The target was a bacterial DUF3996 domain-containing protein: MKKAAIILILLGSLAGLSFGESNHNIGLGLIVGEPTGVSFKLWSKQAVAFDAAAAWSLVGGEYFQVHGDFLLHNFNLFKVETGRMSLFYGAGARLKFAENATGGAETIFSLRVPVGLAYEFEKTPIELFLEIVPMLDLVPATELQLAGAVGFRYYF

The starting design was an 81-residue minibinder: DPDDFDSPFGAMAAAFALFRDISDRYGDDNSLFNTRIKVGDDDDEDDRRAGAIELFLEMARAVLDLAIDDYGPEKLAELLA

Predicted complex (target, then binder):
Amino acid sequence: MKKAAIILILLGSLAGLSFGESNHNIGLGLIVGEPTGVSFKLWSKQAVAFDAAAAWSLVGGEYFQVHGDFLLHNFNLFKVETGRMSLFYGAGARLKFAENATGGAETIFSLRVPVGLAYEFEKTPIELFLEIVPMLDLVPATELQLAGAVGFRYYF
Amino acid sequence: DPDDFDSPFGAMAAAFALFRDISDRYGDDNSLFNTRIKVGDDDDEDDRRAGAIELFLEMARAVLDLAIDDYGPEKLAELLA
């Protein structure tokens, strides 16, 4: 059984069973920046969501990264004419698997504190987002990083 | 004032500009979407690591304070339980 099929089955099962009947609580889309790849978001409560992303190298050496975040949202900071805009923030973790300078494999573990803006369109189930993420790399070495990304998700 | 935007794209552009400004002022391995933040003395690896941890925890504390301001401590505890 292919790894991609297993991942899709696990994600679909968790999303469908864990949060019941809502068809617009599950979002899939793309994220560009750090990381660049596919993006997933699952609303747990009115202002609480989980997100995840998977990214891989389009150029250069082998590279694969995943992250997951717990997010809170504030819908009351912005006045927009249509749709809904929120400030989101939370905490999460990242694993990154990359080729190091000598061609060997390197695993990086990081903590994440994402902060960002999300815009939900009024008439379509599409979300645009931008995030700025302080990350603390813990393994193999301790470094503070600041990452940015933009993306969109379609909600079923 | 980000609280009074008429356009979500304007707010997002301002947020990205803020990201770039912080990266340019405090980063030392700068790319468009990722930068290492300068902390501590470059010649003292232990000081640099402690500074990175300390600054990260300050940022995490700021986000926690934002959550407490938005929800209050009791509601936040329920959401995290």

The site lay mostly on the target's β-strands and was rich in hydrophobic side chains. Three binder helices rested against it, and a short binder strand paired with the target backbone at Leu144 and Leu146. All structures and binding outcomes described here were computed, and none was measured.

The first candidate changed binder isoleucine 37 to leucine. In the binder strand, Ile37 touched target Leu144 and Leu146 and shared a backbone hydrogen bond with Leu144. Predicted binding was on a par with the start, which remained the working design. Leucine made the same contacts, suggesting that either isomer fitted.

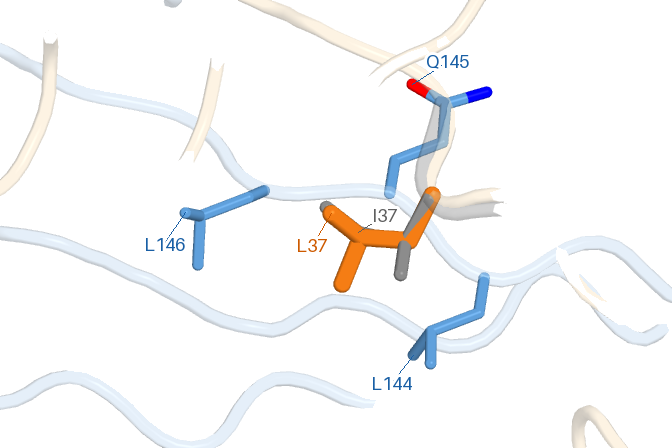
Isoleucine 37 (gray) to leucine (orange), with target Leu144, Gln145 and Leu146 (blue). Only one of the repeated predictions is pictured each time, with dashes for its possible hydrogen bonds; only those that persist from model to model count as bonds in the text.

In the binder's first helix, alanine 11, which touched target Met85, was mutated to leucine. The model estimated that this boosted binding greatly. Leucine reached target Phe78 as well, and binder Phe5 settled against target Lys79, Val80 and Glu81, although binder Pro8 lost contact with target Met85. The larger side chain probably covered hydrophobic surface that alanine had left open. This candidate became the working design.

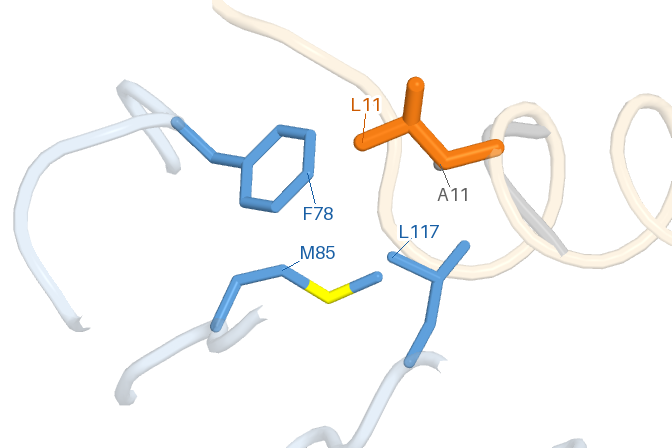
Alanine 11 to leucine, with target Phe78, Met85 and Leu117.

Next came binder aspartate 70 to leucine, in the second helix, where Asp70 hydrogen-bonded to target Asn74 and Tyr89. The candidate was predicted to bind far more loosely than the working design and was dropped. Leucine touched target Asn74, Leu77 and Tyr89, but nonpolar contact apparently could not replace the hydrogen bonds.

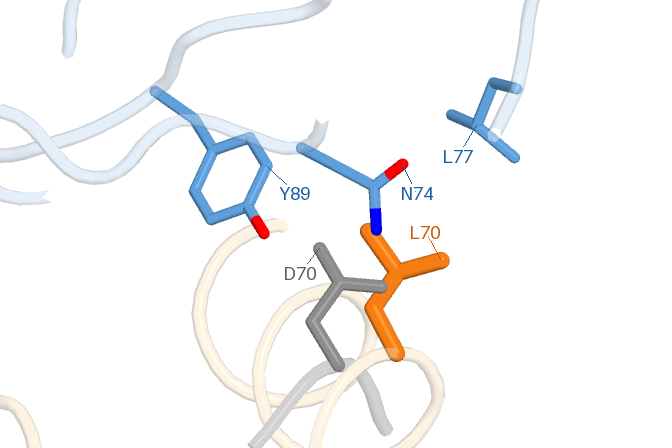
Aspartate 70 to leucine, with target Asn74, Leu77 and Tyr89.

Binder asparagine 34, a strand residue that touched target Glu34 and hydrogen-bonded to target Gln145, was mutated to tyrosine. The modelled hold on the target was essentially unchanged, so asparagine stayed. Tyrosine preserved both interactions and also lay against Gln145, which seemed to add little.

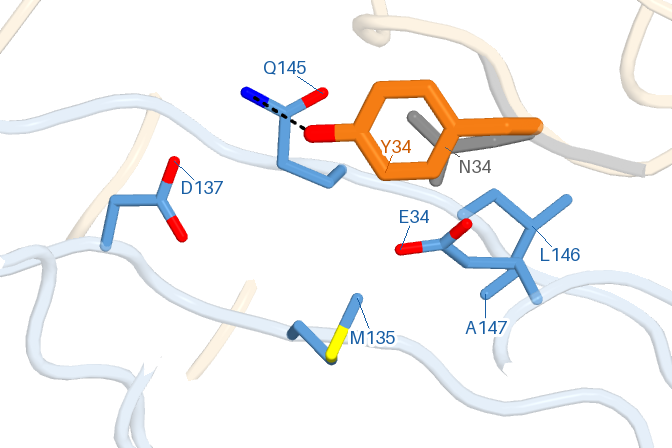
Asparagine 34 to tyrosine, with target residues including Glu34, Met135 and Gln145.

Binder phenylalanine 5 to leucine altered the loop residue lying against target Lys79, Val80 and Glu81. The computed verdict was much weaker binding, and phenylalanine was retained. Leucine found no stable contact with the target, suggesting that hydrophobicity without the broad ring was insufficient.

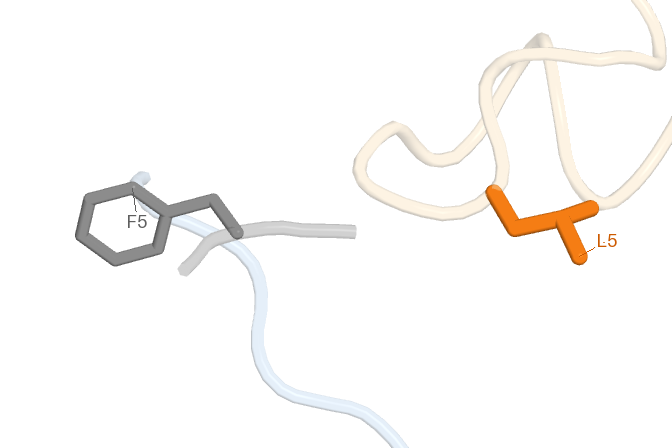
Phenylalanine 5 to leucine, with the old binder overlaid on the new pose and no target residue near enough to draw.

Another candidate changed binder phenylalanine 33 to histidine. This loop residue touched target Gly33 and shared a backbone hydrogen bond with target Gly148. The predicted result was a loss relative to the working design, which was kept. Histidine maintained both interactions and reached target Glu34, while contact with target Leu130 passed from binder Phe16 to Ala15. The more polar ring may have suited the spot less well, though the contacts gave no clear explanation.

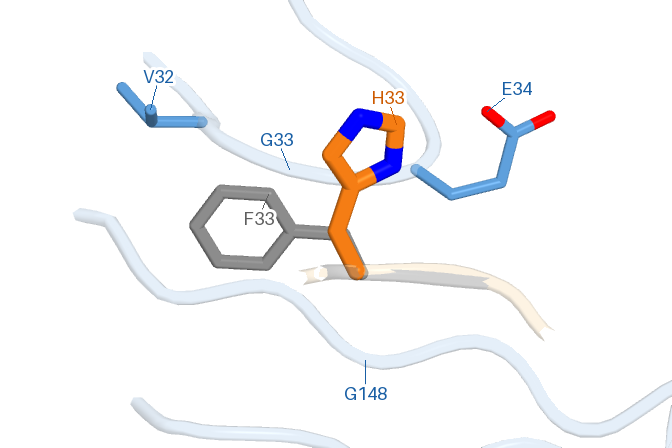
Phenylalanine 33 to histidine, with target Val32, Gly33, Glu34 and Gly148.

In the binder's second helix, tyrosine 71 was mutated to phenylalanine. Tyr71 touched target Leu72 and hydrogen-bonded to the backbone of target His73. The model estimated that the mutation strengthened binding, and it was carried forward. Phenylalanine gave up the hydrogen bond but touched target Ala47 as well as Leu72, so a wholly nonpolar ring perhaps sat more comfortably there.

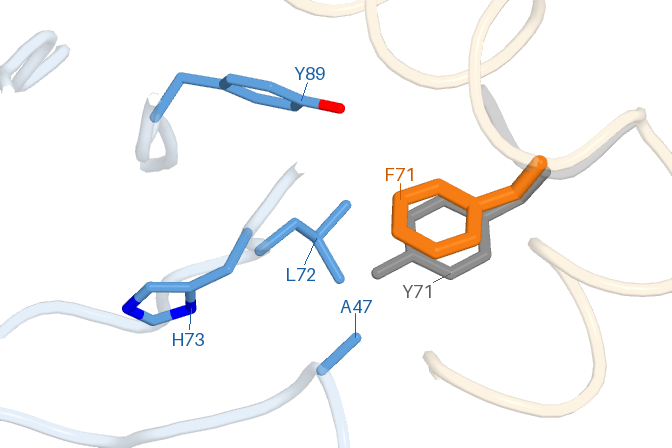
Tyrosine 71 to phenylalanine, with target Ala47, Leu72, His73 and Tyr89.

Binder phenylalanine 19 to asparagine replaced a first-helix ring nestled among target Ile132, Leu146, Ala147 and Gly148. Binding was expected to be far looser, and the candidate was set aside. Asparagine exchanged those contacts for a hydrogen bond to the backbone of target Gly33, and the binder's N-terminal loop lost part of its grip. Removing a hydrophobic anchor probably shifted the binder.

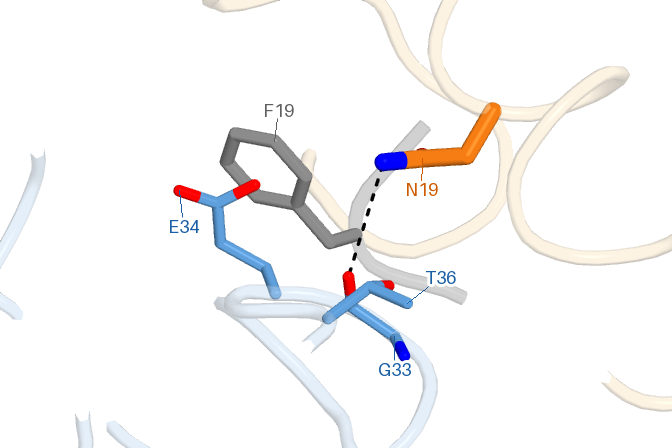
Phenylalanine 19 to asparagine, with the old binder overlaid on the new pose beside target Gly33, Glu34 and Thr36.

Binder phenylalanine 5, still against target Lys79, Val80 and Glu81, was then mutated to alanine. The predicted hold was weaker, and the working design stood. Like leucine, alanine made no lasting target contact, again pointing to a need for the ring.

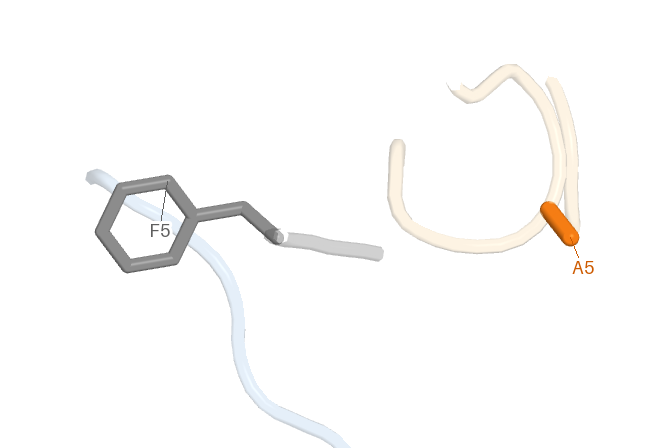
Phenylalanine 5 to alanine, with the old binder overlaid on the new pose and no target residue near enough to draw.

One candidate combined binder alanine 15 to threonine with aspartate 70 to tyrosine. Ala15, in the first helix, grazed target Leu117, Leu130 and Ile132, while Asp70 hydrogen-bonded to target Asn74 and Tyr89. Computed binding worsened sharply, and neither mutation was kept. Threonine touched target Leu130 and Ile132; tyrosine lay against target Asn74 but hydrogen-bonded to Asn76 instead. Losing aspartate's bonds was again a plausible cause, although threonine's effect could not be separated.

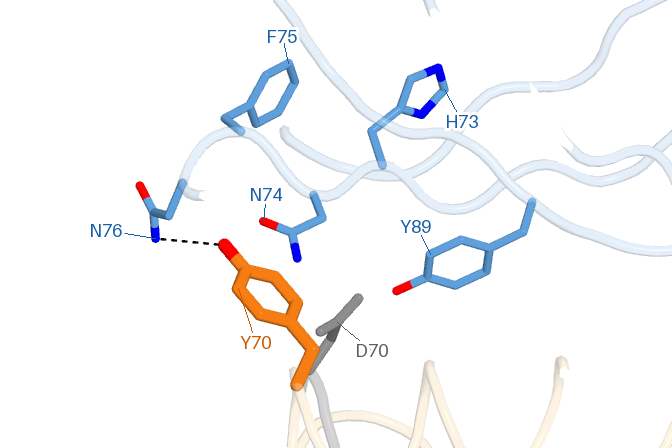
Aspartate 70 to tyrosine, with target residues including Asn74, Asn76 and Tyr89.

Binder alanine 52 to leucine was paired with leucine 80 to phenylalanine. Ala52, in the second helix, brushed target Leu136, Glu143 and Leu144, and Leu80, in the third, touched target Phe70. The predicted result was a large loss, so both were discarded. Leu52 met target Thr142, Glu143 and Leu144, Phe80 stayed on target Phe70, and the salt bridge to target Glu143 passed from binder Arg36 to Arg48. Either larger side chain might have crowded the interface.

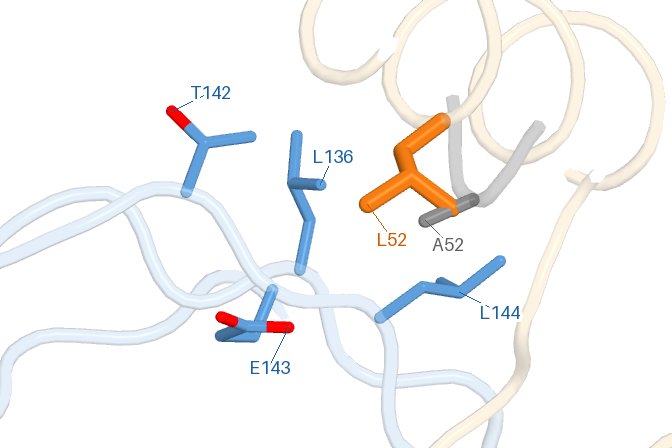
Alanine 52 to leucine, with target Leu136, Thr142, Glu143 and Leu144.

Binder aspartate 1 to glycine was tried together with isoleucine 37 to leucine. Asp1 had no stable target contact, whereas Ile37 lay against target Leu144 and Leu146. The model estimated that the pair improved binding, and both entered the working design. Glycine made no stable contact either, and leucine reproduced isoleucine's, leaving the gain unexplained. Leucine's earlier neutral result hinted at a role for glycine, but that mutation was never tested alone.

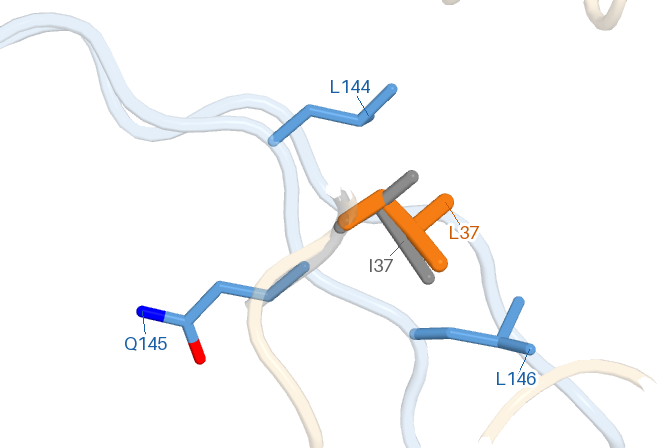
Isoleucine 37 to leucine, with target Leu144, Gln145 and Leu146.

In the binder's third helix, leucine 79 was mutated to glutamate. Leu79 touched target Val48, and its backbone hydrogen-bonded to target Lys45. The candidate was predicted to bind more loosely and was not adopted. Glutamate still touched Val48, but the hydrogen bond disappeared, as did the contact between binder Ala67 and target Tyr89. A charge was probably a poor partner for valine.

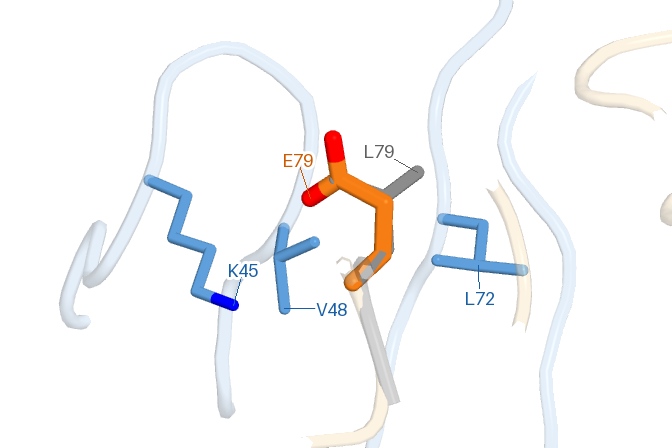
Leucine 79 to glutamate, with target Lys45, Val48 and Leu72.

Binder alanine 67, which faced target Tyr89 from the second helix, was changed to isoleucine. The modelled hold was weaker, so alanine remained. Isoleucine touched target Leu72 as well as Tyr89, and binder Phe71 also reached Tyr89. Despite these added contacts, the bulky, β-branched residue may have fitted the helix or the space poorly.

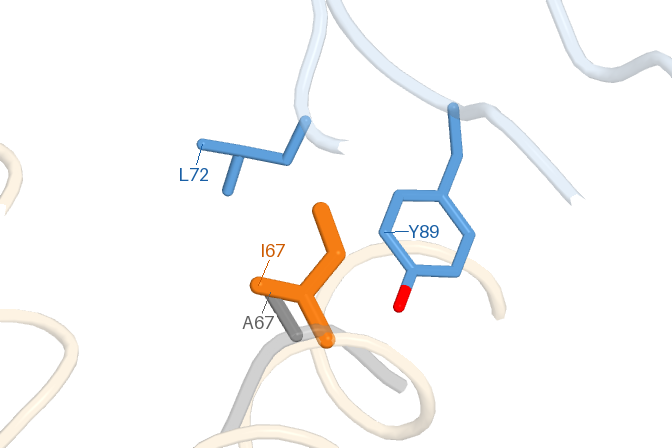
Alanine 67 to isoleucine, with target Leu72 and Tyr89.

In the same helix, alanine 60 to valine enlarged a binder residue that only skimmed target Val113. Computed binding held about steady, and the working design was unchanged. Valine made equally marginal contact, which may explain the lack of benefit, and binder Phe56 lost touch with target Pro134.

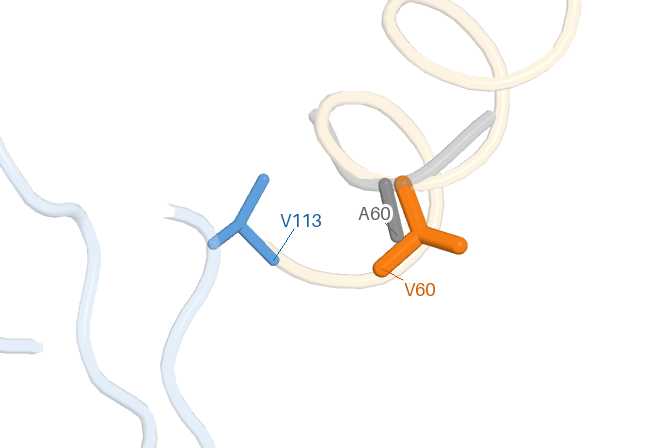
Alanine 60 to valine, with target Val113.

Binder leucine 11, resting on target Phe78 and Met85, was mutated to valine. The predicted result was near parity with the working design, so leucine stayed. Valine kept both partners and added target Leu117, while binder Met12 and Ala15 lost target Leu130. Either side chain apparently covered this patch adequately.

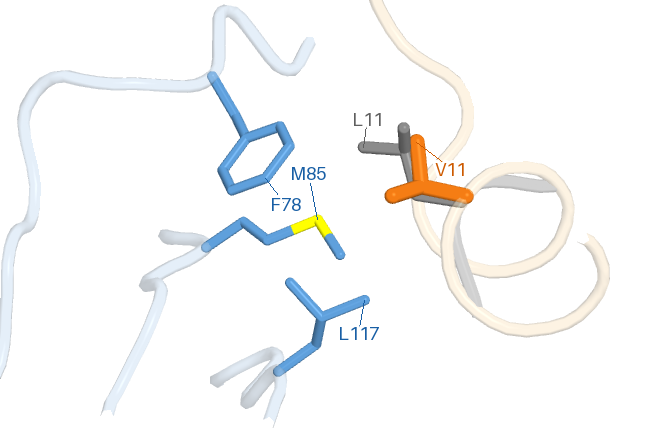
Leucine 11 to valine, with target Phe78, Met85 and Leu117.

The best design overall carried aspartate 1 to glycine, alanine 11 to leucine, isoleucine 37 to leucine and tyrosine 71 to phenylalanine. It was predicted to bind far better than the start, with a confidently modelled interface.

Its sequence was: GPDDFDSPFGLMAAAFALFRDISDRYGDDNSLFNTRLKVGDDDDEDDRRAGAIELFLEMARAVLDLAIDDFGPEKLAELLA

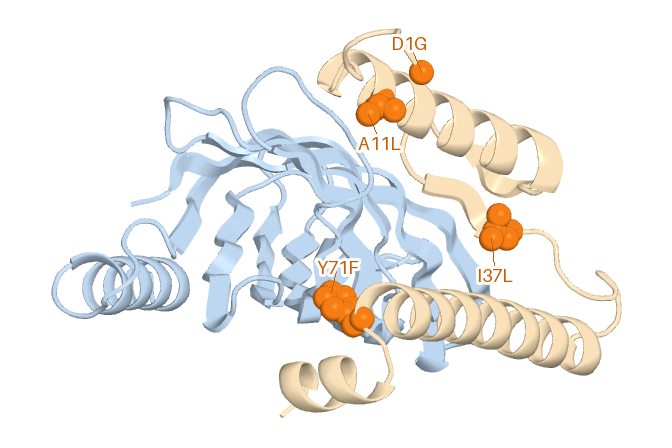
The whole final complex, with the target pale blue, the binder pale orange and the mutated side chains as orange spheres.

For this target, the predictions favored hydrophobic anchors with a few well-placed polar groups. In the binder, that meant phenylalanine at positions 5, 19, 33 and 71, leucine or valine at 11, leucine at 79, and aspartate at 70 to hydrogen-bond with target Asn74 and Tyr89. The paired strand accepted isoleucine or leucine at 37. Binder Met12 and Phe56 also made broad nonpolar contacts, though neither was varied. The predictions disfavored removing the rings at 5 and 19, placing polar residues at 19, 33 or 79, replacing Asp70, and adding bulk at 67 or at 52 and 80 together.